# VH and VL changes against a cyanovirin-N domain protein

The target is the cyanovirin-N domain-containing protein from Botryobasidium botryosum FD-172 SS1.

Target sequence: MSFVDSSRDVHLDLDSVVLRAACQNEDGEWNESAFYLNHVLGNINGEFQWGEEDFSSSASDVRLEGDVLYATLQRVDGSLHHDAQICLGDRIRNINGGLVYVRCY

Starting antibody Fv, with VH and VL each numbered sequentially from its first residue: VH: EVQLLESGGGLVQPGGSLRLSCAASGFTFDDTNTAWVRQAPGKGLEWVSRILSDGGGAHYADSVKGRFTISRDNSKNTLYLQMNSLRAEDTAVYYCAGGGAPPYYSEEPPSLRALVHWGQGTLVTVSS VL: DIQMTQSPSSLSASVGDRVTITCRASQSINISVAWYQQKPGKAPKLLIYKASNLQTGVPSRFSGSGSGTEFSLTISGLQPDDFATYYCQQNFQYPFTFGQGTKVEIK

Predicted starting complex, target first:
Amino acid sequence: MSFVDSSRDVHLDLDSVVLRAACQNEDGEWNESAFYLNHVLGNINGEFQWGEEDFSSSASDVRLEGDVLYATLQRVDGSLHHDAQICLGDRIRNINGGLVYVRCY
Amino acid sequence: EVQLLESGGGLVQPGGSLRLSCAASGFTFDDTNTAWVRQAPGKGLEWVSRILSDGGGAHYADSVKGRFTISRDNSKNTLYLQMNSLRAEDTAVYYCAGGGAPPYYSEEPPSLRALVHWGQGTLVTVSS
Amino acid sequence: DIQMTQSPSSLSASVGDRVTITCRASQSINISVAWYQQKPGKAPKLLIYKASNLQTGVPSRFSGSGSGTEFSLTISGLQPDDFATYYCQQNFQYPFTFGQGTKVEIK
Repeated sequence: MSFVDSSRDVHLDLDSVVLRAACQNEDGEWNESAFYLNHVLGNINGEFQWGEEDFSSSASDVRLEGDVLYATLQRVDGSLHHDAQICLGDRIRNINGGLVYVRCY
Repeated sequence: EVQLLESGGGLVQPGGSLRLSCAASGFTFDDTNTAWVRQAPGKGLEWVSRILSDGGGAHYADSVKGRFTISRDNSKNTLYLQMNSLRAEDTAVYYCAGGGAPPYYSEEPPSLRALVHWGQGTLVTVSS
Repeated sequence: DIQMTQSPSSLSASVGDRVTITCRASQSINISVAWYQQKPGKAPKLLIYKASNLQTGVPSRFSGSGSGTEFSLTISGLQPDDFATYYCQQNFQYPFTFGQGTKVEIK
């Protein structure tokens, strides 16, 4: 289940590259939550990579549509991967009103 | 207390093989990307290889690519380096090292790539 | 591969001095630099990550600065315990190359 199914006001704070949402907890209350994408997500040769860091330092045109993150990512040779994408819902979940990083299944 | 304990070093002839192990304790191994760094006697540090905490994303220095294989077993909290086709220039102390854990709940910058934890090293000598 | 060139190769200084070691990258690496201290017969110890962030437990007399291609490690008020070899390392892109090292000797 993607966190967007139980959250509202899902957006990306572009200055800090922080995922923000109001996430519904088990009591039905809406908790403000933030998640630092650069702490778990990197750019390896123009591709998003979980378990790395600081993807935004070599990215431009960063945007979020639903739970899919888009960016232009720089490759090692200096070329650009336009519209690179990754589904944040694959590793980020709403657990009782908080955005939480989960390792793969 | 954080510990990384390398083992498996020794004397080996050129063309031979050796497997290094690194036993980890005192931190969450499953949260930590891990690496091998070597230092030839009297020389500087040389980055050898790195593998992500989930066992994926292995990368190697050009000098060892195709001959060395990094791997890990999270159930045993152990990092490995399989070294094949050894050469005299592979003679070095081999350090096991680990990055920082992700700061899930803090604004603190992550240190996943900087090597926070270090073992004391194991000597590999490649000589006839 | 990204080359990291340290300067100087060695230096001598007195206790209490301010010492600066520089490291130059062969291409821009943003702030992806770590600094390590190594004493003879010992494993390296992380001092600074991401150019300027002090690692937990490292004395505040150590500081780092720089971005792009030029980086420095400064020791303010050199102590006898600081007699060691220092290395910079880029971790911007694989392989994560080290500089050649700077030996700091106390007069």

Every structure and binding effect described here is a computational prediction; none has been measured in a laboratory.

## Step 1: VH N to I at position 33, Y to R at position 104

This step makes two VH changes, N to I at position 33 in CDR-H1 and Y to R at position 104 in CDR-H3. Under them, predicted binding to the target is far worse than for the parent sequence, which stays in place. In the parent, the N33 side chain hydrogen-bonds to the backbone of target G51, while Y104 packs against target V40 and Y101 and hydrogen-bonds to target R103. The variant's interface is not modelled reliably, so its new contacts are unknown. A likely problem is that isoleucine cannot replace the polar contact and arginine brings a positive charge close to R103.

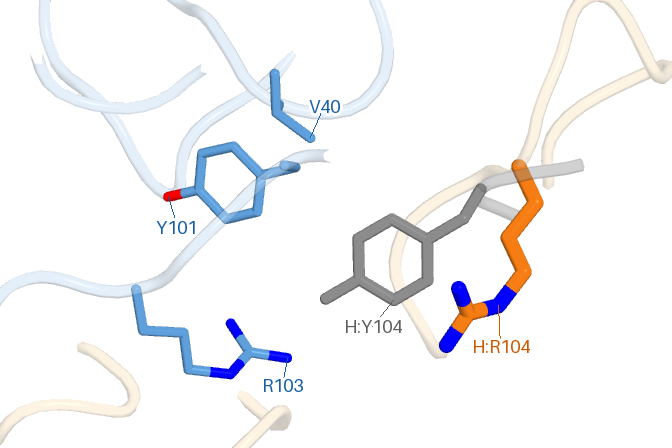
Close-up of VH Y to R at position 104, old side chain gray, new one orange and target residues V40, Y101 and R103 blue, with the variant laid onto the earlier pose. Only one of the repeated predictions is pictured each time, with dashes for its possible hydrogen bonds; the description keeps to bonds found in a majority of the models.

## Step 2: VH D to M at position 54, R to Q at position 113

Here D becomes M at position 54 in CDR-H2, and R becomes Q at position 113 in CDR-H3. The model says this pair greatly weakens the interface with the target, and the parent sequence is kept. D54 makes only marginal contact with target R91. R113 does more: it forms a salt bridge with target E52, packs on target E53 and hydrogen-bonds to E53 through its own backbone. The variant has no dependable pose, but glutamine is uncharged and cannot keep the salt bridge, which probably contributes.

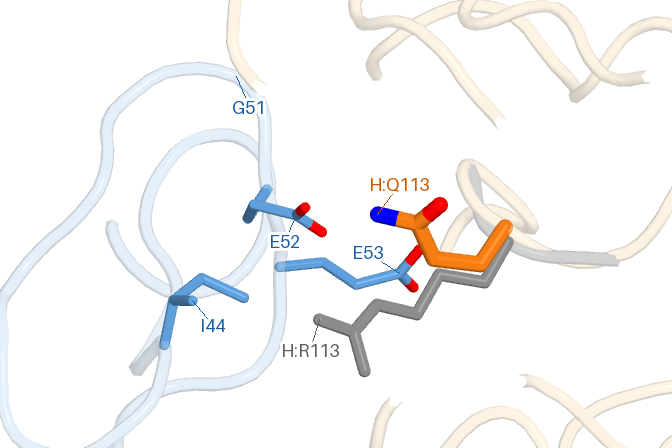
Close-up of VH R to Q at position 113, with target residues I44, G51, E52 and E53, the variant laid onto the earlier pose.

## Step 3: VH G to S at position 56, G to A at position 57

Two neighboring CDR-H2 glycines change, G to S at position 56 and G to A at position 57. Think of the pair as a predicted upgrade to binding; both changes are carried into the parent sequence. Neither glycine has a steady contact with the target, and the new side chains only come loosely within reach of target Q49. Meanwhile, VH Y104 loses its hydrogen bond to target R103. These contacts do not explain the gain.

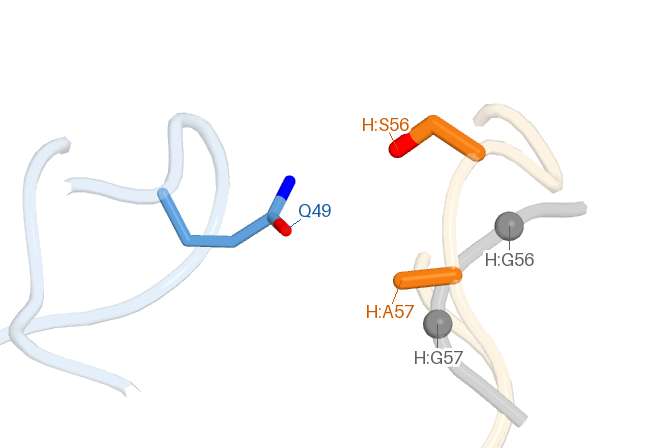
Close-up of VH G to S at position 56 and G to A at position 57, with target residue Q49.

## Step 4: VH P to I at position 102, E to P at position 108

Both changes fall in CDR-H3: P to I at position 102 and E to P at position 108. Under them, predicted binding to the target is better, and the pair joins the parent sequence. P102 has no steady target contact, whereas I102 packs against target Y101. At position 108, a backbone hydrogen bond to target H39 gives way to a slight contact with the same residue, while the backbone of neighboring E107 now bonds to H39. Y104 regains its hydrogen bond to R103 and packs on it too, though P110 no longer packs on H39. The added nonpolar contact at I102 may help, but the two changes are not separated.

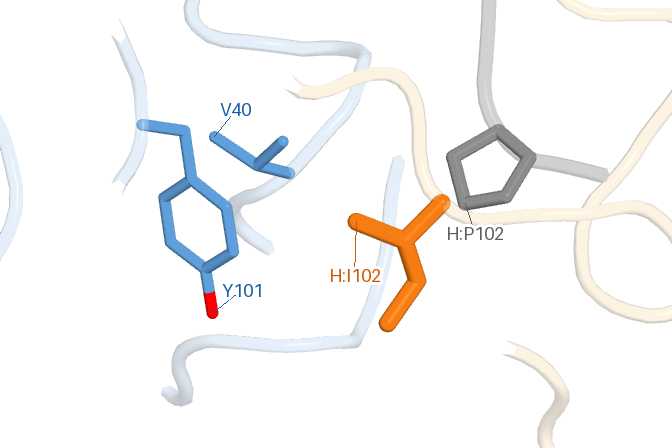
Close-up of VH P to I at position 102, with target residues V40 and Y101.

## Step 5: VH L to N at position 52, V to A at position 116; VL Q to M at position 93

This step combines L to N at VH position 52 in CDR-H2, V to A at VH position 116 in CDR-H3, and Q to M at VL position 93 in CDR-L3. The model says the trio greatly weakens the interface with the target, so the parent sequence is unchanged. L52 packs on target Q49 and E52, and VL Q93 packs on target V76; V116 has no steady target contact. The new arrangement cannot be modelled with confidence. Swapping a nonpolar leucine for a polar asparagine is a plausible cost, but blame cannot be assigned to one change.

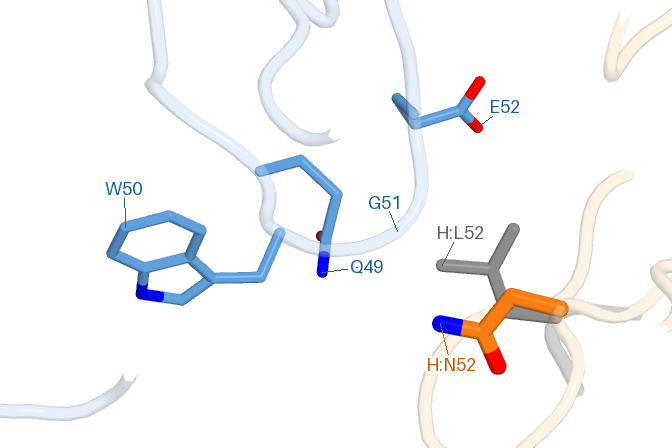
Close-up of VH L to N at position 52, with target residues Q49, W50, G51 and E52, the variant laid onto the earlier pose.

## Step 6: VH D to E at position 54, S to G at position 106; VL N to S at position 30

The changes are D to E at VH position 54 in CDR-H2, S to G at VH position 106 in CDR-H3, and N to S at VL position 30 in CDR-L1. Think of them together as a predicted upgrade to binding, and all three are carried forward. E54 keeps the salt bridge that D54 makes with target R91 and adds a side-chain hydrogen bond to the backbone of target C104. S106 gives up packing on target F35 and a hydrogen bond to the backbone of target Y36; G106 instead uses its own backbone to bond to H39. VL position 30 stays at the edge of target S57 either way. Glutamate's extra length may account for the added contact at C104.

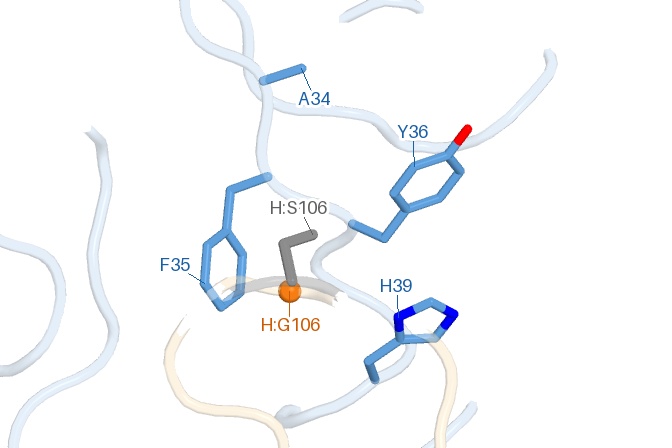
Close-up of VH S to G at position 106, with target residues A34, F35, Y36 and H39.

## Step 7: VH S to A at position 53, E to D at position 54, L to T at position 112

Three VH changes come together: S to A at position 53 and E to D at position 54 in CDR-H2, and L to T at position 112 in CDR-H3. Under them, predicted binding to the target is worse, and the parent sequence stays. Position 53 has no steady target contact before or after. D54 keeps the salt bridge with R91 but loses the hydrogen bond to C104. T112 gains a hydrogen bond to E53 and keeps the backbone one, yet loses leucine's packing on E52 and E53; R113 also loses its backbone bond to E53. The shorter acid and the less greasy side chain may both contribute.

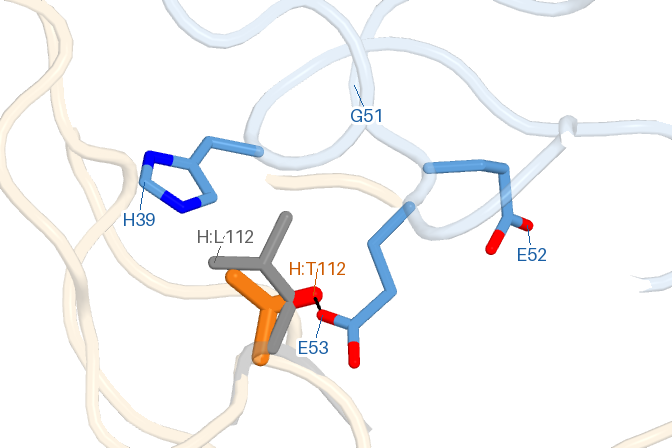
Close-up of VH L to T at position 112, with target residues H39, G51, E52 and E53.

## Step 8: VH E to D at position 54, G to A at position 100

E to D at position 54 in CDR-H2 returns, now alongside G to A at position 100 in CDR-H3. The model says this pair weakens the interface with the target, and the parent sequence is retained. D54 still pairs with R91 but packs on C104 instead of hydrogen-bonding to its backbone. Position 100 has no steady target contact in either version. The loss is consistent with aspartate being too short, though a hidden effect of alanine at 100 remains possible.

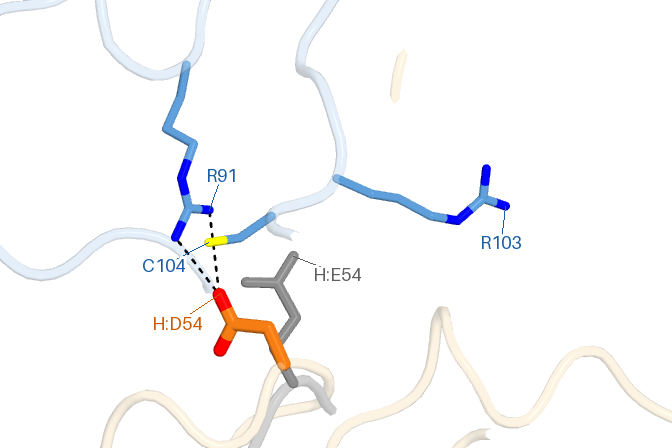
Close-up of VH E to D at position 54, with target residues R91, R103 and C104.

## Step 9: VH N to D at position 33, E to K at position 54, P to V at position 103

The VH changes are N to D at position 33 in CDR-H1, E to K at position 54 in CDR-H2, and P to V at position 103 in CDR-H3. Think of this set as a large predicted downgrade to binding; the parent sequence remains. In it, N33 bonds to the G51 backbone, E54 engages R91 and C104, and P103 packs on target H39 and V40. No trustworthy pose shows what follows. The clearest suspect is K54, whose positive charge would face R91 where a negative one sat.

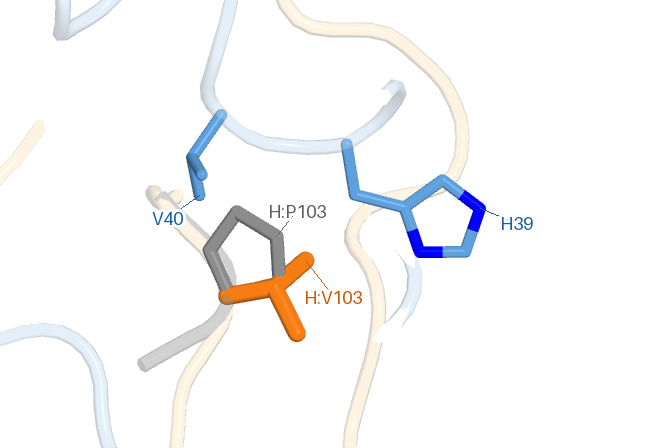
Close-up of VH P to V at position 103, with target residues H39 and V40, the variant laid onto the earlier pose.

## Step 10: VH I to L at position 102; VL K to F at position 50

I becomes L at VH position 102 in CDR-H3, and K becomes F at VL position 50 in CDR-L2. Under these changes, predicted binding to the target is far worse, and the parent sequence is kept. I102 packs on Y101, while VL K50 forms salt bridges with target E53 and D54. The variant's contacts are not reliably resolved. Phenylalanine has no charge to offer those two acids, which probably matters, although the leucine change is untested by itself.

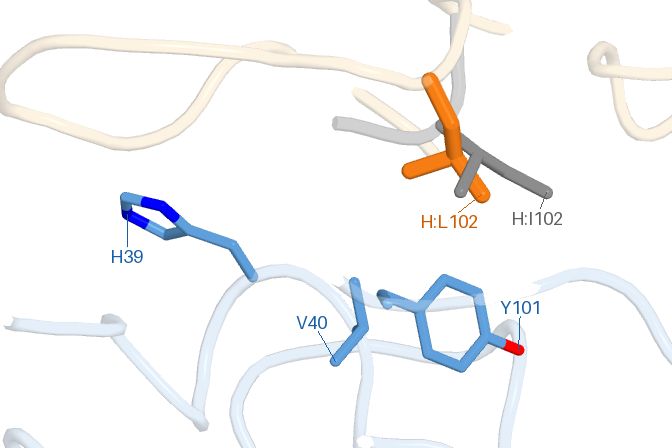
Close-up of VH I to L at position 102, with target residues H39, V40 and Y101, the variant laid onto the earlier pose.

## Step 11: VH L to S at position 52; VL K to Y at position 50

This step joins L to S at VH position 52 in CDR-H2 with K to Y at VL position 50 in CDR-L2. The model says the pair greatly weakens the interface with the target, leaving the parent sequence as it was. S52 swaps packing on Q49 and E52 for a hydrogen bond to E52, and VL Y50 has no steady target contact. The pose shifts: N33 trades its G51 bond for one to E53, R50 moves its salt bridge from E52 to E53, L112 packs on H39, and I102 leaves Y101. Losing the VL positive charge is again a likely part of the cost.

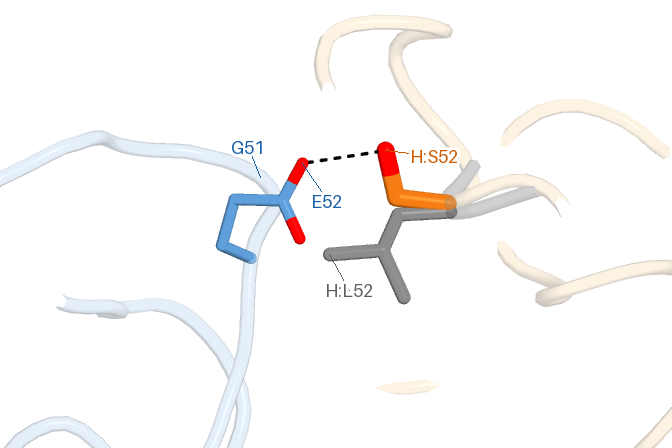
Close-up of VH L to S at position 52, with target residues G51 and E52, the old binder laid onto the new pose.

## Step 12: VH D to Q at position 31, L to R at position 52

D to Q at position 31 in CDR-H1 is paired with L to R at position 52 in CDR-H2, both in VH. Think of them as a large predicted downgrade to binding, with the parent sequence unchanged. Q31 loses the salt bridge with R103, as expected for an uncharged side chain. R52 makes many contacts: hydrogen bonds to the backbones of H39, G51 and E52, packing on G51 and E52, and a salt bridge with E53. But the binder now sits differently on the target, and those contacts do not rescue the prediction.

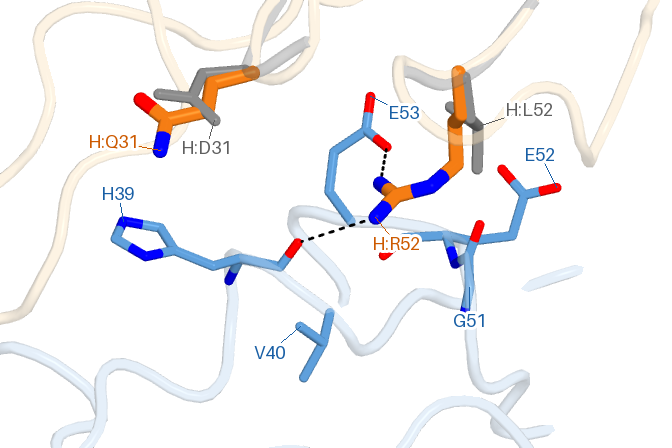
Close-up of VH L to R at position 52 and D to Q at position 31, with target residues H39, V40, G51, E52 and E53, the old binder laid onto the new pose.

## Step 13: VH N to H at position 33; VL S to Q at position 30

The changes are N to H at VH position 33 in CDR-H1 and S to Q at VL position 30 in CDR-L1. Under them, predicted binding to the target is far worse, and the parent sequence stands. Locally, little looks wrong: H33 keeps the hydrogen bond to the G51 backbone and packs on G51, while VL Q30 gains packing on S57 and a hydrogen bond to its backbone. Elsewhere, L52 stops packing on E52, and VH S111 loses its hydrogen bond to E53. Histidine's greater bulk may disturb the fit, but the contacts do not account for so large a drop.

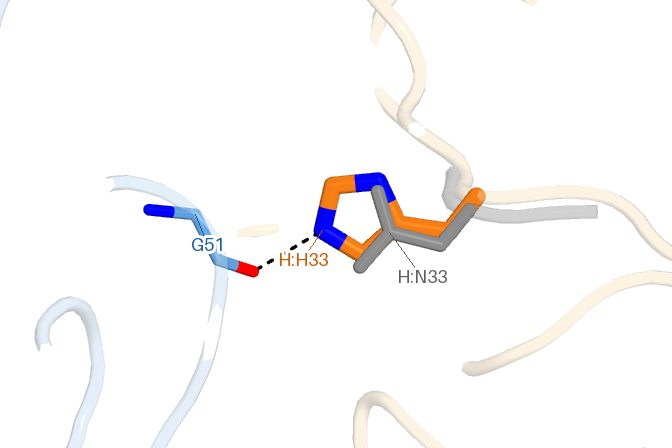
Close-up of VH N to H at position 33, with target residue G51.

## Step 14: VL Q to L at position 93, Y to F at position 94

Two adjacent CDR-L3 residues change in VL, Q to L at position 93 and Y to F at position 94. The model says this pair weakens the interface with the target, so the parent sequence is not replaced. L93 keeps only a loose contact with V76. F94 still packs on target I44 but, without tyrosine's hydroxyl, loses the hydrogen bond to E52, a probable cost. VH H59 and P110 gain packing on I44 and H39, while S111 loses its bond to E53.

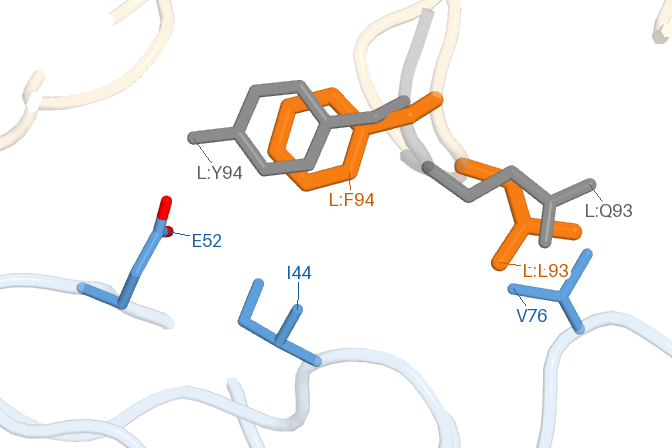
Close-up of VL Y to F at position 94 and Q to L at position 93, with target residues I44, E52 and V76.

## Step 15: VH Y to L at position 104, Y to F at position 105, L to F at position 112

All three changes are in CDR-H3: Y to L at position 104, Y to F at position 105, and L to F at position 112. Think of them as a large predicted downgrade to binding; the parent sequence is kept. L104 loses steady contact, including the packing on Y101 and R103 and a backbone-to-backbone hydrogen bond with Y101. F105 leaves target V100 for V18, R20, A34 and Y36, and F112 moves from E52 and E53 to N38 and H39. The whole pose shifts with them. Phenylalanine's larger size at 112 may contribute, but the three effects cannot be separated.

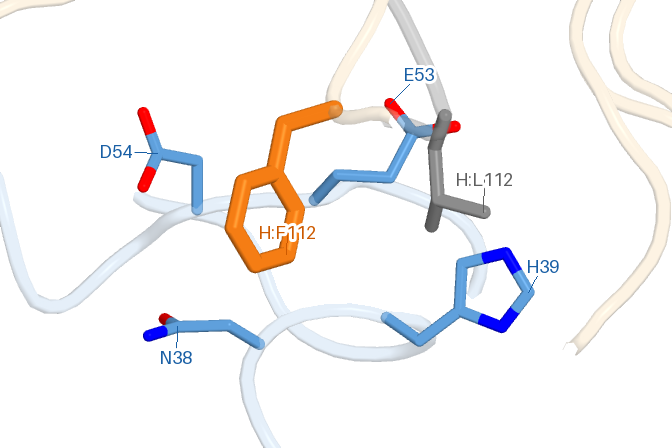
Close-up of VH L to F at position 112, with target residues N38, H39, E53 and D54, the old binder laid onto the new pose.

## Step 16: VH S to N at position 111, L to K at position 112; VL Y to L at position 94

This step has S to N at position 111 and L to K at position 112 in CDR-H3 of VH, plus Y to L at position 94 in CDR-L3 of VL. Under these changes, predicted binding to the target is far worse, and the parent sequence stays. N111 has only a weak contact where S111 hydrogen-bonds to E53. K112 packs on G51 and E52, bonds to the H39 backbone and keeps its own backbone bond to E53. VL L94 still packs on I44 but cannot hydrogen-bond to E52 through its nonpolar side chain, a plausible part of the loss.

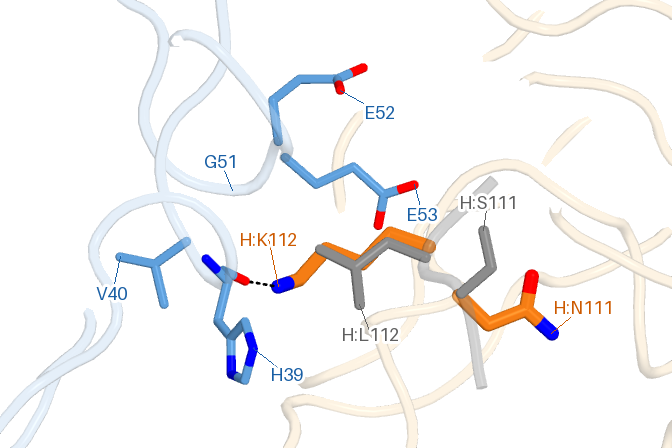
Close-up of VH L to K at position 112 and S to N at position 111, with target residues H39, V40, G51, E52 and E53.

## The final design

The best design is the parent sequence established at step 6, predicted to bind far better than the start. It carries VH D54E, G56S, G57A, P102I, S106G and E108P, and VL N30S.

Final Fv: VH: EVQLLESGGGLVQPGGSLRLSCAASGFTFDDTNTAWVRQAPGKGLEWVSRILSEGSAAHYADSVKGRFTISRDNSKNTLYLQMNSLRAEDTAVYYCAGGGAIPYYGEPPPSLRALVHWGQGTLVTVSS VL: DIQMTQSPSSLSASVGDRVTITCRASQSISISVAWYQQKPGKAPKLLIYKASNLQTGVPSRFSGSGSGTEFSLTISGLQPDDFATYYCQQNFQYPFTFGQGTKVEIK

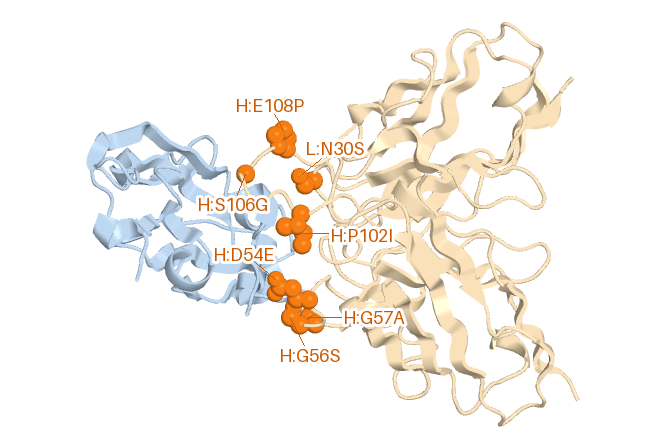
The whole final complex, with the target pale blue, the binder pale orange and the side chains that differ from the start shown as orange spheres.

## What this target wants from a binder

The predictions favor matching charge around the target's acidic E52, E53 and D54. VH R50 and R113 and VL K50 supply positive charge there; replacing K50 with F or Y, or R113 with Q, accompanies a large predicted loss each time. Around target R91 and R103 the preference reverses, toward acids at VH D31 and E54. Glutamate looks better than aspartate at 54, and lysine there is best avoided.

Between these charges, the predictions favor a nonpolar L52 over N, S or R, and L112 over T, F or K. VH N33 appears to suit the G51 backbone better than I, D or H. In CDR-H3, I102, P103 and the aromatic Y104 cover H39, V40 and Y101, and the backbone around G106 and E107 bonds to H39. In VL, Y94 offers both packing on I44 and a hydrogen bond to E52, and Q93 sits against V76.

Most of these changes were made in company, so each preference is a well-supported suspicion rather than an isolated effect. Extra contacts are also a poor guide by themselves: R at VH position 52 gains many and is still predicted to be far worse.